Q: How does a nanobody grip a surface where greasy side chains and exposed backbone lie among charged residues? That is the problem at this site on endonuclease III.

Target sequence: MNEIVRILKDQNTKFAASAITKVAGERDPFLVLISCLLSLRTKDAVTSAASNRLFSLAKTPEGMVGLSTADIENAIYPVGFYRRKSVQIREISKTLIEENDSKVPDEIDDLLKLKGVGRKTANIVVTFGFGKPGIAVDTHVHRISNRLGLVLTKTPDQTEFELRRILPEEYWRDFNDLLVVHGQNVCTPISPRCSECPISRYCRKVGVARSR

Starting nanobody: QVQLVESGGGSVQAGGSLRLSCVASGDILSLFGMGWFRQAPGKEREGVAALTVVLGFKYYADSVKGRFTVSLDNAKNTVYLQMNSLKPEDTALYYCAAPKRGTNRLNLPEVYDYWGQGTQVTVSA

Here is the predicted structure of the unmutated complex.
């Protein structure tokens, strides 16, 4: 096992798991897809509660189309952009029924055809929903990969493409999970806690002007 | 331009050990990674071991796993190949190399841009 991956795994036993990691025991691609959409620009605790309420009402594309937009809105409030997400959930569910035999696609390119589904969501669905290789890059993975000096990129999508090229595939899932937790607790956006960072000696600290 | 210089080759009996060194010009921390390759007479150049600098991922050919170890000494600007339990089939000209651009295909010689001159390793029965 890679030394830095081992160090970060040990560190992360001290922090709470992300909302997506907490549902990792259930590999239902539809529930993963909907949970990921709810999580966008929404705190983990709010996402978890909203997911639980919504999934008590429906767990399938057919079930979601059977709910009114208002039913979905009430279930997911107060997730960020909940009115738009309620429409999106029904539209995606209808598309899955009509165009994909009520099944979530297992390929990134097909997932990207679903309305409002970006590369981060598509990668999460293929990894956590289907157990396939993928690497989701959010702002934490993007920031930390650049700070380490592992990539030199301006957007999360560029970082995903670079990591796919340079990072061994067997580490893609671990890398995402580890960097999200690390970024939430140690390598924060403003004034990262480099003095407490267990991998500081391996880090080039690119673009880090101020740290603790 | 990166210059790479190998040393540490020589002759050894089967079961013996050798340590190869590869010294890079400039700061080794500016490289993505380094690889060790070998070429026996009449054979294609093959990957032996490699590592990445930032995260320290290590790669080994199946034929050398458990016998060879690649490592980095940043202070000396040097990558080492520790070769233990040597066999006659390990006899080859050994090269260190570095790619210009990062890749997760460090076992393939075509991804490498900078090459050393090679150092001979001969393992007698």
């Amino acid at each position: 096992m890679n030394e830095i991956v081992r160090i970060l795994k040990d560190q992360n036993t001290k922090f709470a798991a992300s909302a997506i990691t907490k549902v990792a025991g259930e590999r239902d691609p539809f529930l993963v897809l909907i949970s990921c959409l709810l999580s966008l620009r929404t705190k983990d605790a709010v996402t978890s509660a909203a997911s639980n309420r919504l999934f008590s009402l429906a767990k399938t594309p057919e079930g979601m189309v059977g709910l009114s937009t208002a039913d979905i809105e009430n279930a997911i409030y107060p997730v960020g952009f909940y009115r738009r997400k309620s429409v999106q959930i029904r539209e995606i569910s209808k598309t899955l029924i009509e165009e994909n035999d009520s099944k979530v696609p297992d390929e990134i390119d097909d997932l990207l055809k679903l309305k409002g589904v970006g590369r981060k969501t598509a990668n999460i669905v293929v990894t956590f929903g289907f157990g396939k290789p993928g690497i989701a890059v959010d702002t934490h993975v993007h920031r930390i990969s650049n700070r380490l000096g592992l990539v030199l990129t301006k957007t999360p999508d560029q970082t995903e493409f670079e990591l796919r090229r340079i990072l061994p595939e067997e580490y893609w899932r671990d890398f995402n999970d580890l960097l999200v937790v690390h970024g939430q607790n140690v390598c924060t956006p403003i004034s990262p806690r480099c003095s407490e960072c267990p991998i500081s000696r391996y880090c080039r600290k690119v673009g880090v002007a101020r740290s603790r | 331009q990166v210059q790479l210089v190998e040393s540490g080759g020589g002759s050894v009996q089967a079961g013996g050990s050798l340590r190869l060194s590869c010294v890079a010009s400039g700061d080794i921390l500016s490289l993505f990674g380094m690889g060790w390759f070998r070429q026996a007479p009449g054979k294609e150049r093959e990957g032996v071991a490699a590592l990445t600098v930032v995260l320290g991922f290590k790669y080994y050919a199946d034929s050398v796993k458990g016998r060879f170890t690649v490592s980095l000494d940043n202070a000396k600007n040097t990558v080492y190949l520790q070769m233990n339990s040597l066999k006659p089939e390990d006899t080859a000209l050994y090269y260190c190399a570095a790619p210009k651009r990062g890749t997760n295909r460090l076992n393939l010689p075509e991804v490498y841009d900078y090459w050393g001159q090679g150092t001979q390793v001969t393992v007698s029965a």

A: It has to cover the nonpolar patches while leaving polar groups a partner or access to water. All structures and binding changes here are computed, with none confirmed by measurement. Numbering runs sequentially along each chain, not by an antibody scheme. Each mutant is compared with the working design, the best so far.

Q: What does G102P do in CDR3?

A: Predicted affinity falls sharply. The binder's Gly102 makes a backbone hydrogen bond to target Arg165, and the mutant has no reliable binding pose. Proline may restrict the loop unfavorably in this sequence.

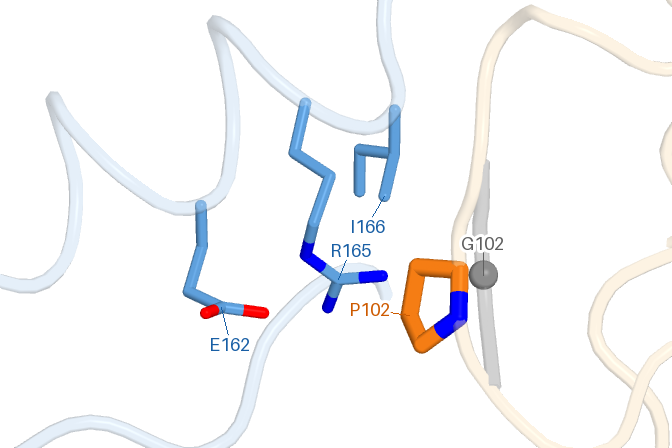
G102P is overlaid on the earlier pose, old residue gray and new orange, with target Glu162, Arg165 and Ile166 in blue. Dashes in these pictures mark polar contacts in a single prediction; only those that persist from model to model count as bonds in the text.

Q: And V54D in CDR2?

A: It is predicted to bind far more weakly. Val54 grazes target residues including Leu148, Gly149 and Tyr202. With aspartate no dependable complex emerges, perhaps because a charge is costly in this largely nonpolar spot.

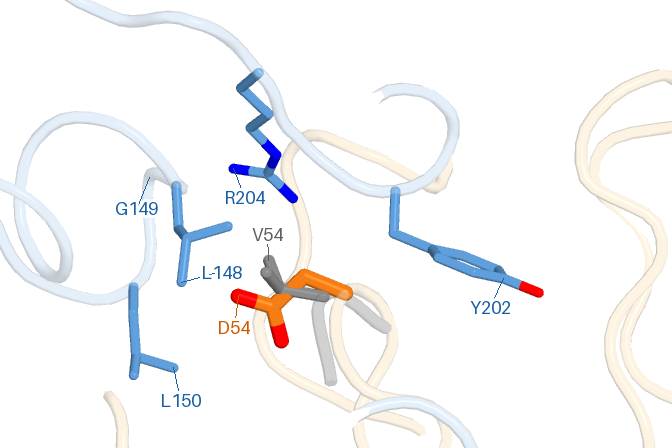
V54D is overlaid near target Leu148, Gly149 and Tyr202.

Q: What about T103E in CDR3?

A: The predicted effect is strongly negative. Thr103 only brushes target Arg165 and Ile166, and the mutant cannot be placed with confidence, so the contacts leave the loss unexplained.

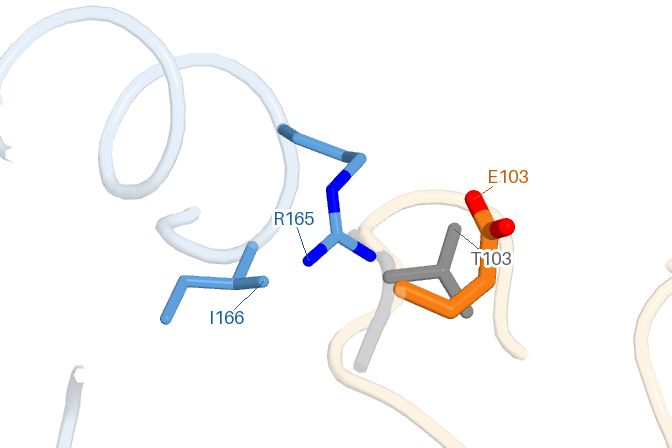
T103E is overlaid beside target Arg165 and Ile166.

Q: Suppose L29R, R101K and G102P come together?

A: Predicted affinity rises, and this becomes the working design. In CDR1, Leu29's backbone hydrogen bond to target Arg204 gives way to Arg29 resting on target Val206. Arg101 had a salt bridge with target Glu162 but sat against the like-charged Arg165, whereas Lys101 makes no lasting contact. Pro102 keeps the backbone bond to Arg165 and adds packing against target Ile166.

The pose also shifts. Binder Ile28 now hydrogen-bonds through its backbone to target Arg204, and binder Leu31 leans on that arginine. Binder Phe32 moves from target Ile166 to Leu150, while binder Phe57 leaves target Asn2 and Leu167. No single swap earns the credit, but proline's effect appears to depend on its company.

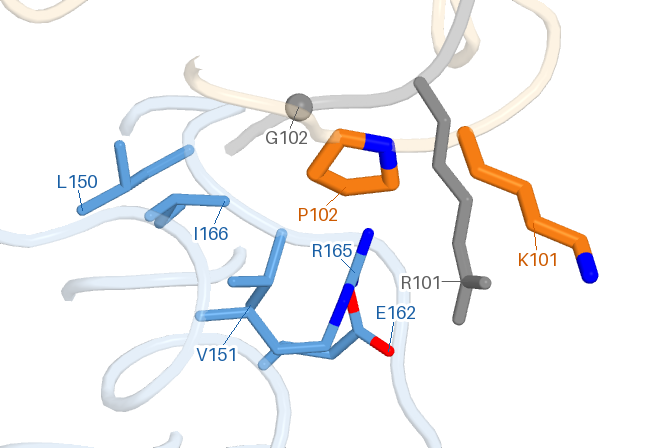
G102P and R101K appear with target Glu162, Arg165 and Ile166.

Q: How do I28V, L55E and P102K fare?

A: They underperform badly in silico, with no convincing pose. All three original residues make backbone hydrogen bonds, and Leu55 and Pro102 also cover target Leu150 and Ile166, respectively. Charges may suit those greasy contacts poorly, though the swaps cannot be separated.

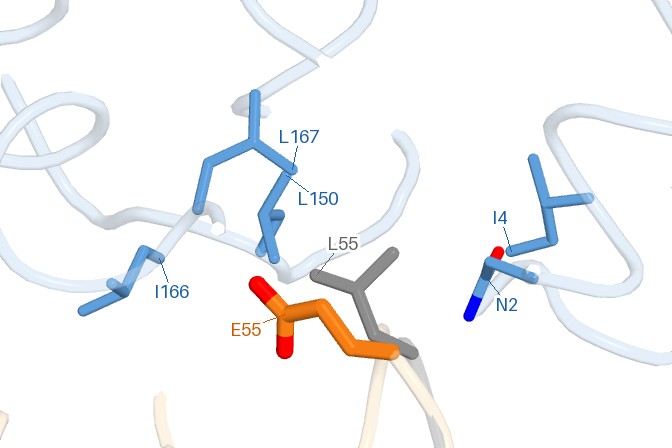
L55E is overlaid near target Asn2, Ile4 and Leu150.

Q: What happens with R105T in CDR3?

A: Predicted affinity is higher, and the swap is kept. Neither residue touches the target steadily, so contacts do not explain the gain.

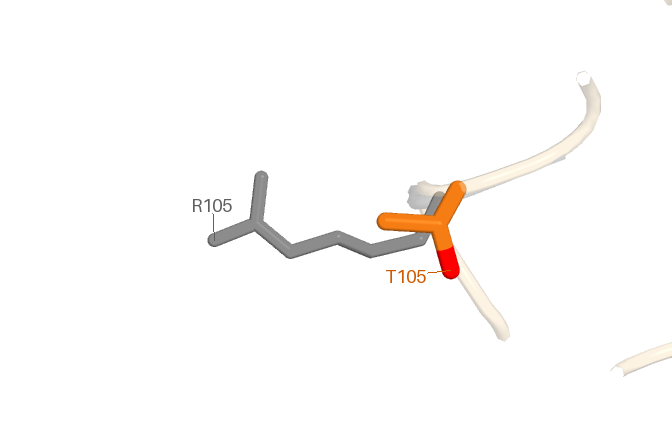
R105T is shown with no target residue close enough to draw.

Q: And G33A, P102G and N107L?

A: Predicted affinity falls steeply, and the pose becomes uncertain. Of these binder positions, only Pro102 holds the target steadily, at Arg165 and Ile166. Losing its ring might loosen CDR3, but the other swaps could also disturb the loops.

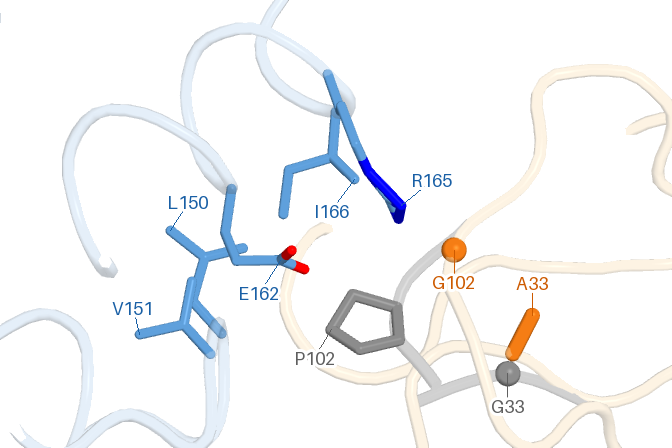
P102G and G33A are overlaid near target Leu150, Arg165 and Ile166.

Q: What does N104S do alone?

A: The mutant is predicted to bind much more weakly and lacks a trustworthy pose. Asn104 hydrogen-bonds to the backbone of target Arg165 and lies against Ile166. Serine is probably too short to do both.

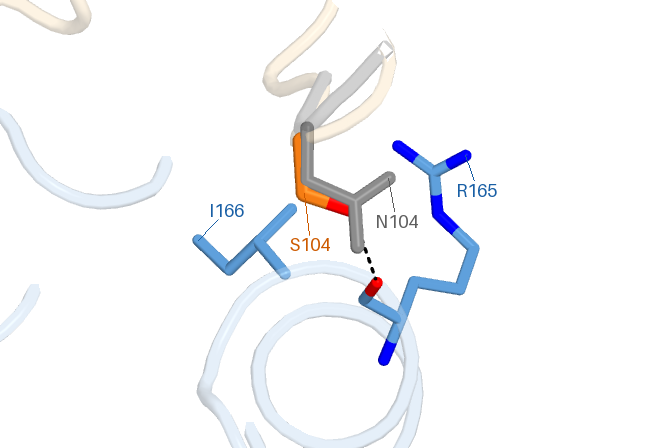
N104S appears beside target Arg165 and Ile166.

Q: What about L31D in CDR1?

A: Predicted affinity is far lower. Leu31 rests against target Arg204, and although aspartate could in principle pair with arginine, no clear pose results. The useful contact may be nonpolar packing along the arginine's side chain.

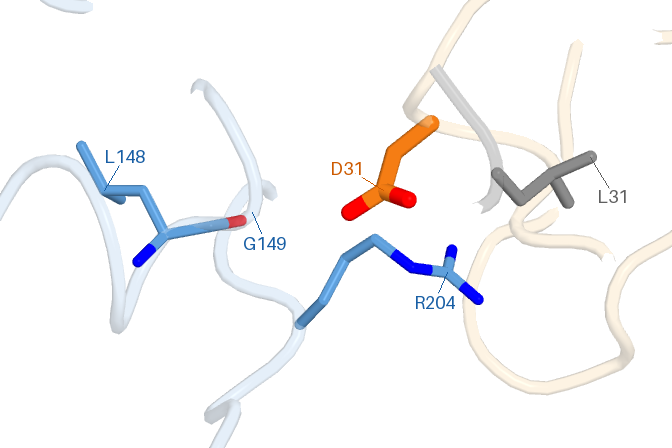
L31D is overlaid near target Leu148, Gly149 and Arg204.

Q: And L31I with P102E and N104H?

A: The predicted effect is large and negative, with no settled complex. The swaps alter Leu31, which meets target Arg204, and both CDR3 residues holding target Arg165 and Ile166. Any of them could be responsible.

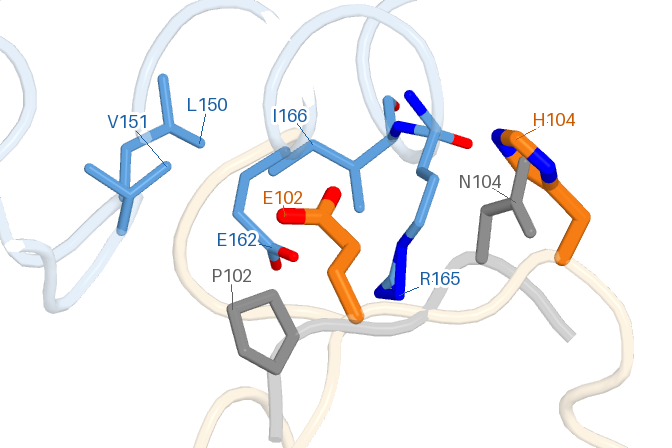
P102E and N104H are overlaid near target Glu162, Arg165 and Ile166.

Q: How about R29L, P102G and P109V?

A: This mutant greatly underperforms in silico and has no credible placement. Arg29 only grazes target Val206, and Pro109 makes no steady contact. Losing Pro102's packing on target Ile166 is a plausible cause, but it is not isolated.

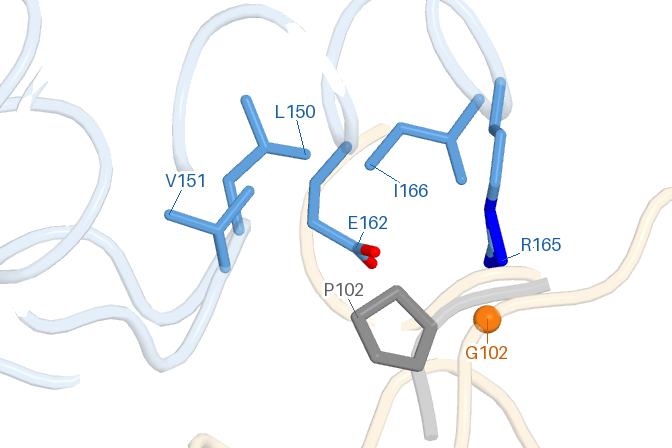
P102G is overlaid near target Arg165 and Ile166.

Q: What comes of F57Y, P102V and N104F?

A: Predicted affinity falls a long way, leaving the pose unresolved. Phe57 sits on target Pro168, while Pro102 and Asn104 bond to target Arg165. Phenylalanine cannot reproduce asparagine's side-chain hydrogen bond, which may account for part of the loss.

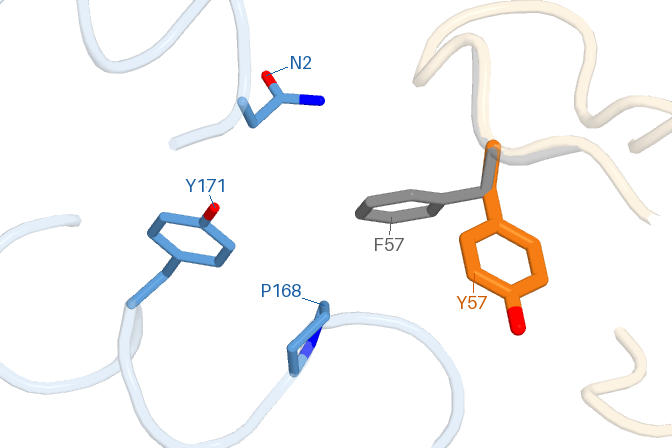
F57Y is overlaid near target Asn2, Pro168 and Tyr171.

Q: And L31T by itself?

A: Predicted affinity is much lower, with no reliable pose. Threonine is uncharged, so the earlier aspartate result probably reflects more than charge. Both are shorter and more polar than leucine and may cover target Arg204 poorly.

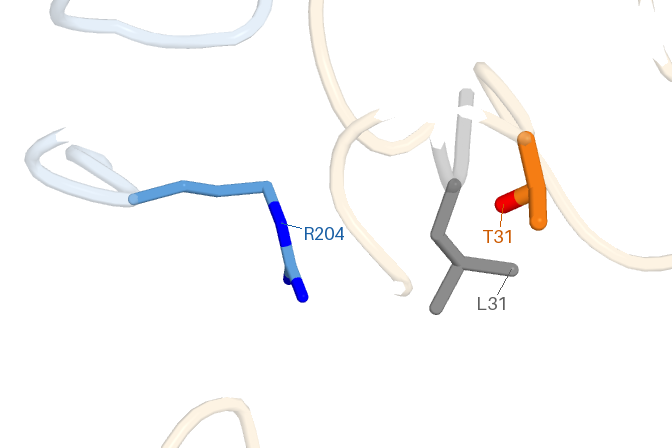
L31T is overlaid beside target Arg204.

Q: What does L55R do in CDR2?

A: It is predicted to bind far more weakly. Leu55 makes a backbone hydrogen bond to target Asn2 and nestles against Leu150. The mutant finds no convincing fit, suggesting that this greasy patch resists a charge.

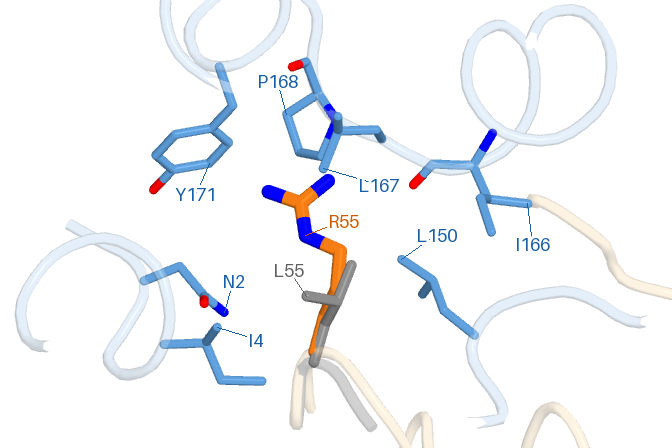
L55R is overlaid among target Asn2, Ile4, Leu150 and Leu167.

Q: And G56R, next door?

A: It outperforms the working design in silico and is carried forward. Gly56 has no steady contact at this stage, whereas Arg56 lies against target Tyr202. That added packing seems to outweigh the nearby positive charge of target Arg201.

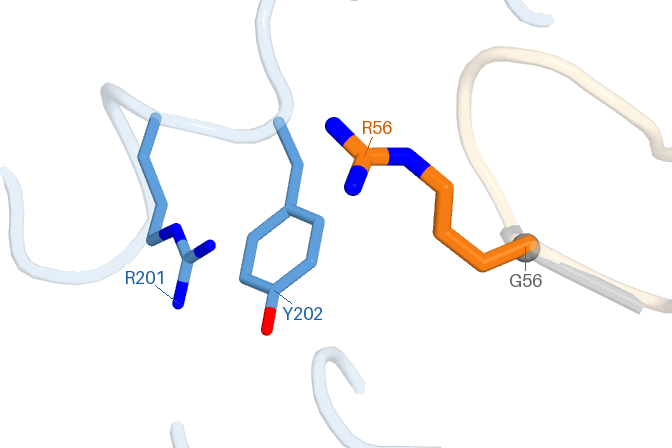
G56R appears with target Arg201 and Tyr202.

Q: What about L55W?

A: Predicted affinity is essentially unchanged, so Leu55 stays. Tryptophan keeps the backbone bond to target Asn2 and spreads over Asn2, Val5, Leu167, Pro168, Tyr171 and Phe175. However, the packing on target Leu150 goes, and binder Phe57 loses Pro168. The gains and losses may cancel.

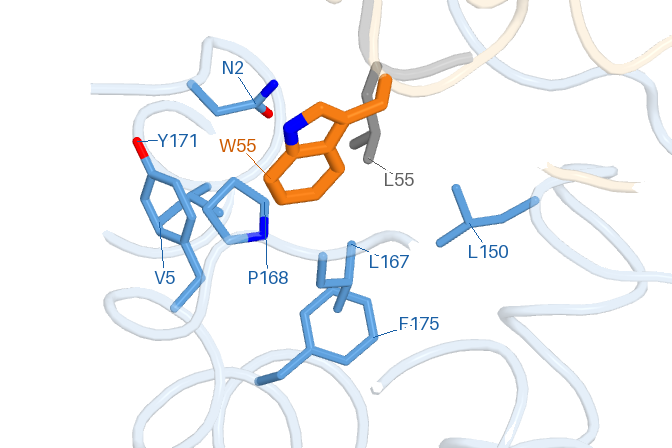
L55W appears among target Asn2, Val5, Leu150, Pro168, Tyr171 and Phe175.

Q: How do R29L, L31E and R56K fare?

A: The predicted effect is severely negative, and the complex is poorly defined. Arg29 and Arg56 rest on target Val206 and Tyr202, respectively, while Leu31 now only skims target Arg204. The earlier polar swaps at binder position 31 make glutamate a suspect, but all three may contribute.

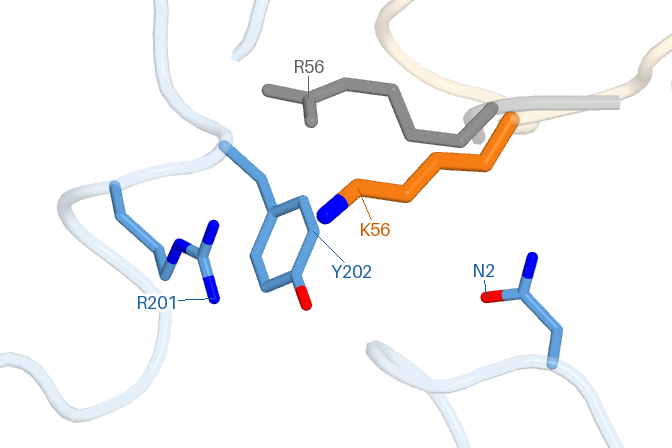
R56K is overlaid near target Asn2, Arg201 and Tyr202.

Q: Which design comes out best overall?

A: The one carrying L29R, G56R, R101K, G102P and R105T. It is predicted to bind far more tightly than the start, with a confidently modelled interface.

Its sequence: QVQLVESGGGSVQAGGSLRLSCVASGDIRSLFGMGWFRQAPGKEREGVAALTVVLRFKYYADSVKGRFTVSLDNAKNTVYLQMNSLKPEDTALYYCAAPKKPTNTLNLPEVYDYWGQGTQVTVSA

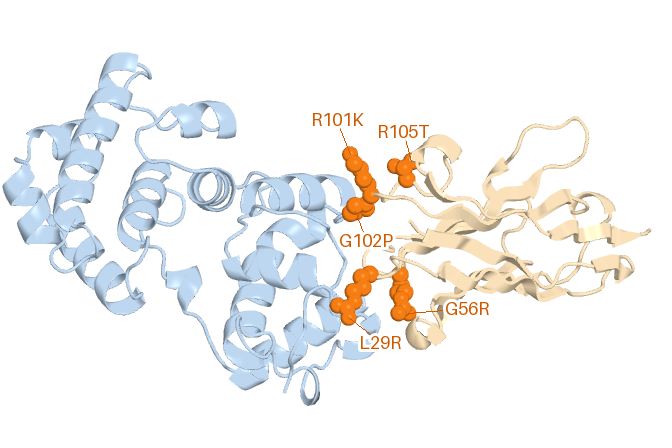
The final complex shows the target in pale blue and the binder in pale orange, with side chains changed from the start as orange spheres.

Q: So what does this target want from a binder?

A: The predictions favor a nonpolar center, with binder Phe32, Val54 and Leu55 covering the target loop from Leu148 to Leu152, and binder Phe57 on target Pro168. Leucine and tryptophan serve about equally at position 55.

On one flank they favor binder Pro102 and Asn104, which hydrogen-bond to target Arg165 and cover Ile166, although proline succeeds only alongside Arg29 and Lys101. On the other, target Arg204 takes hydrogen bonds from the binder's Ile28 backbone and framework Asn74 and Asn77, with Val53 packed against it. Binder arginines at 29 and 56 reach target Val206 and Tyr202.

They disfavor aspartate at binder position 54, arginine at 55, glutamate at 103, short polar residues at 31 and shortening Asn104 to serine. An arginine on the target is not reason enough to put an acid beside it, and even a lightly touching binder residue may be hard to replace.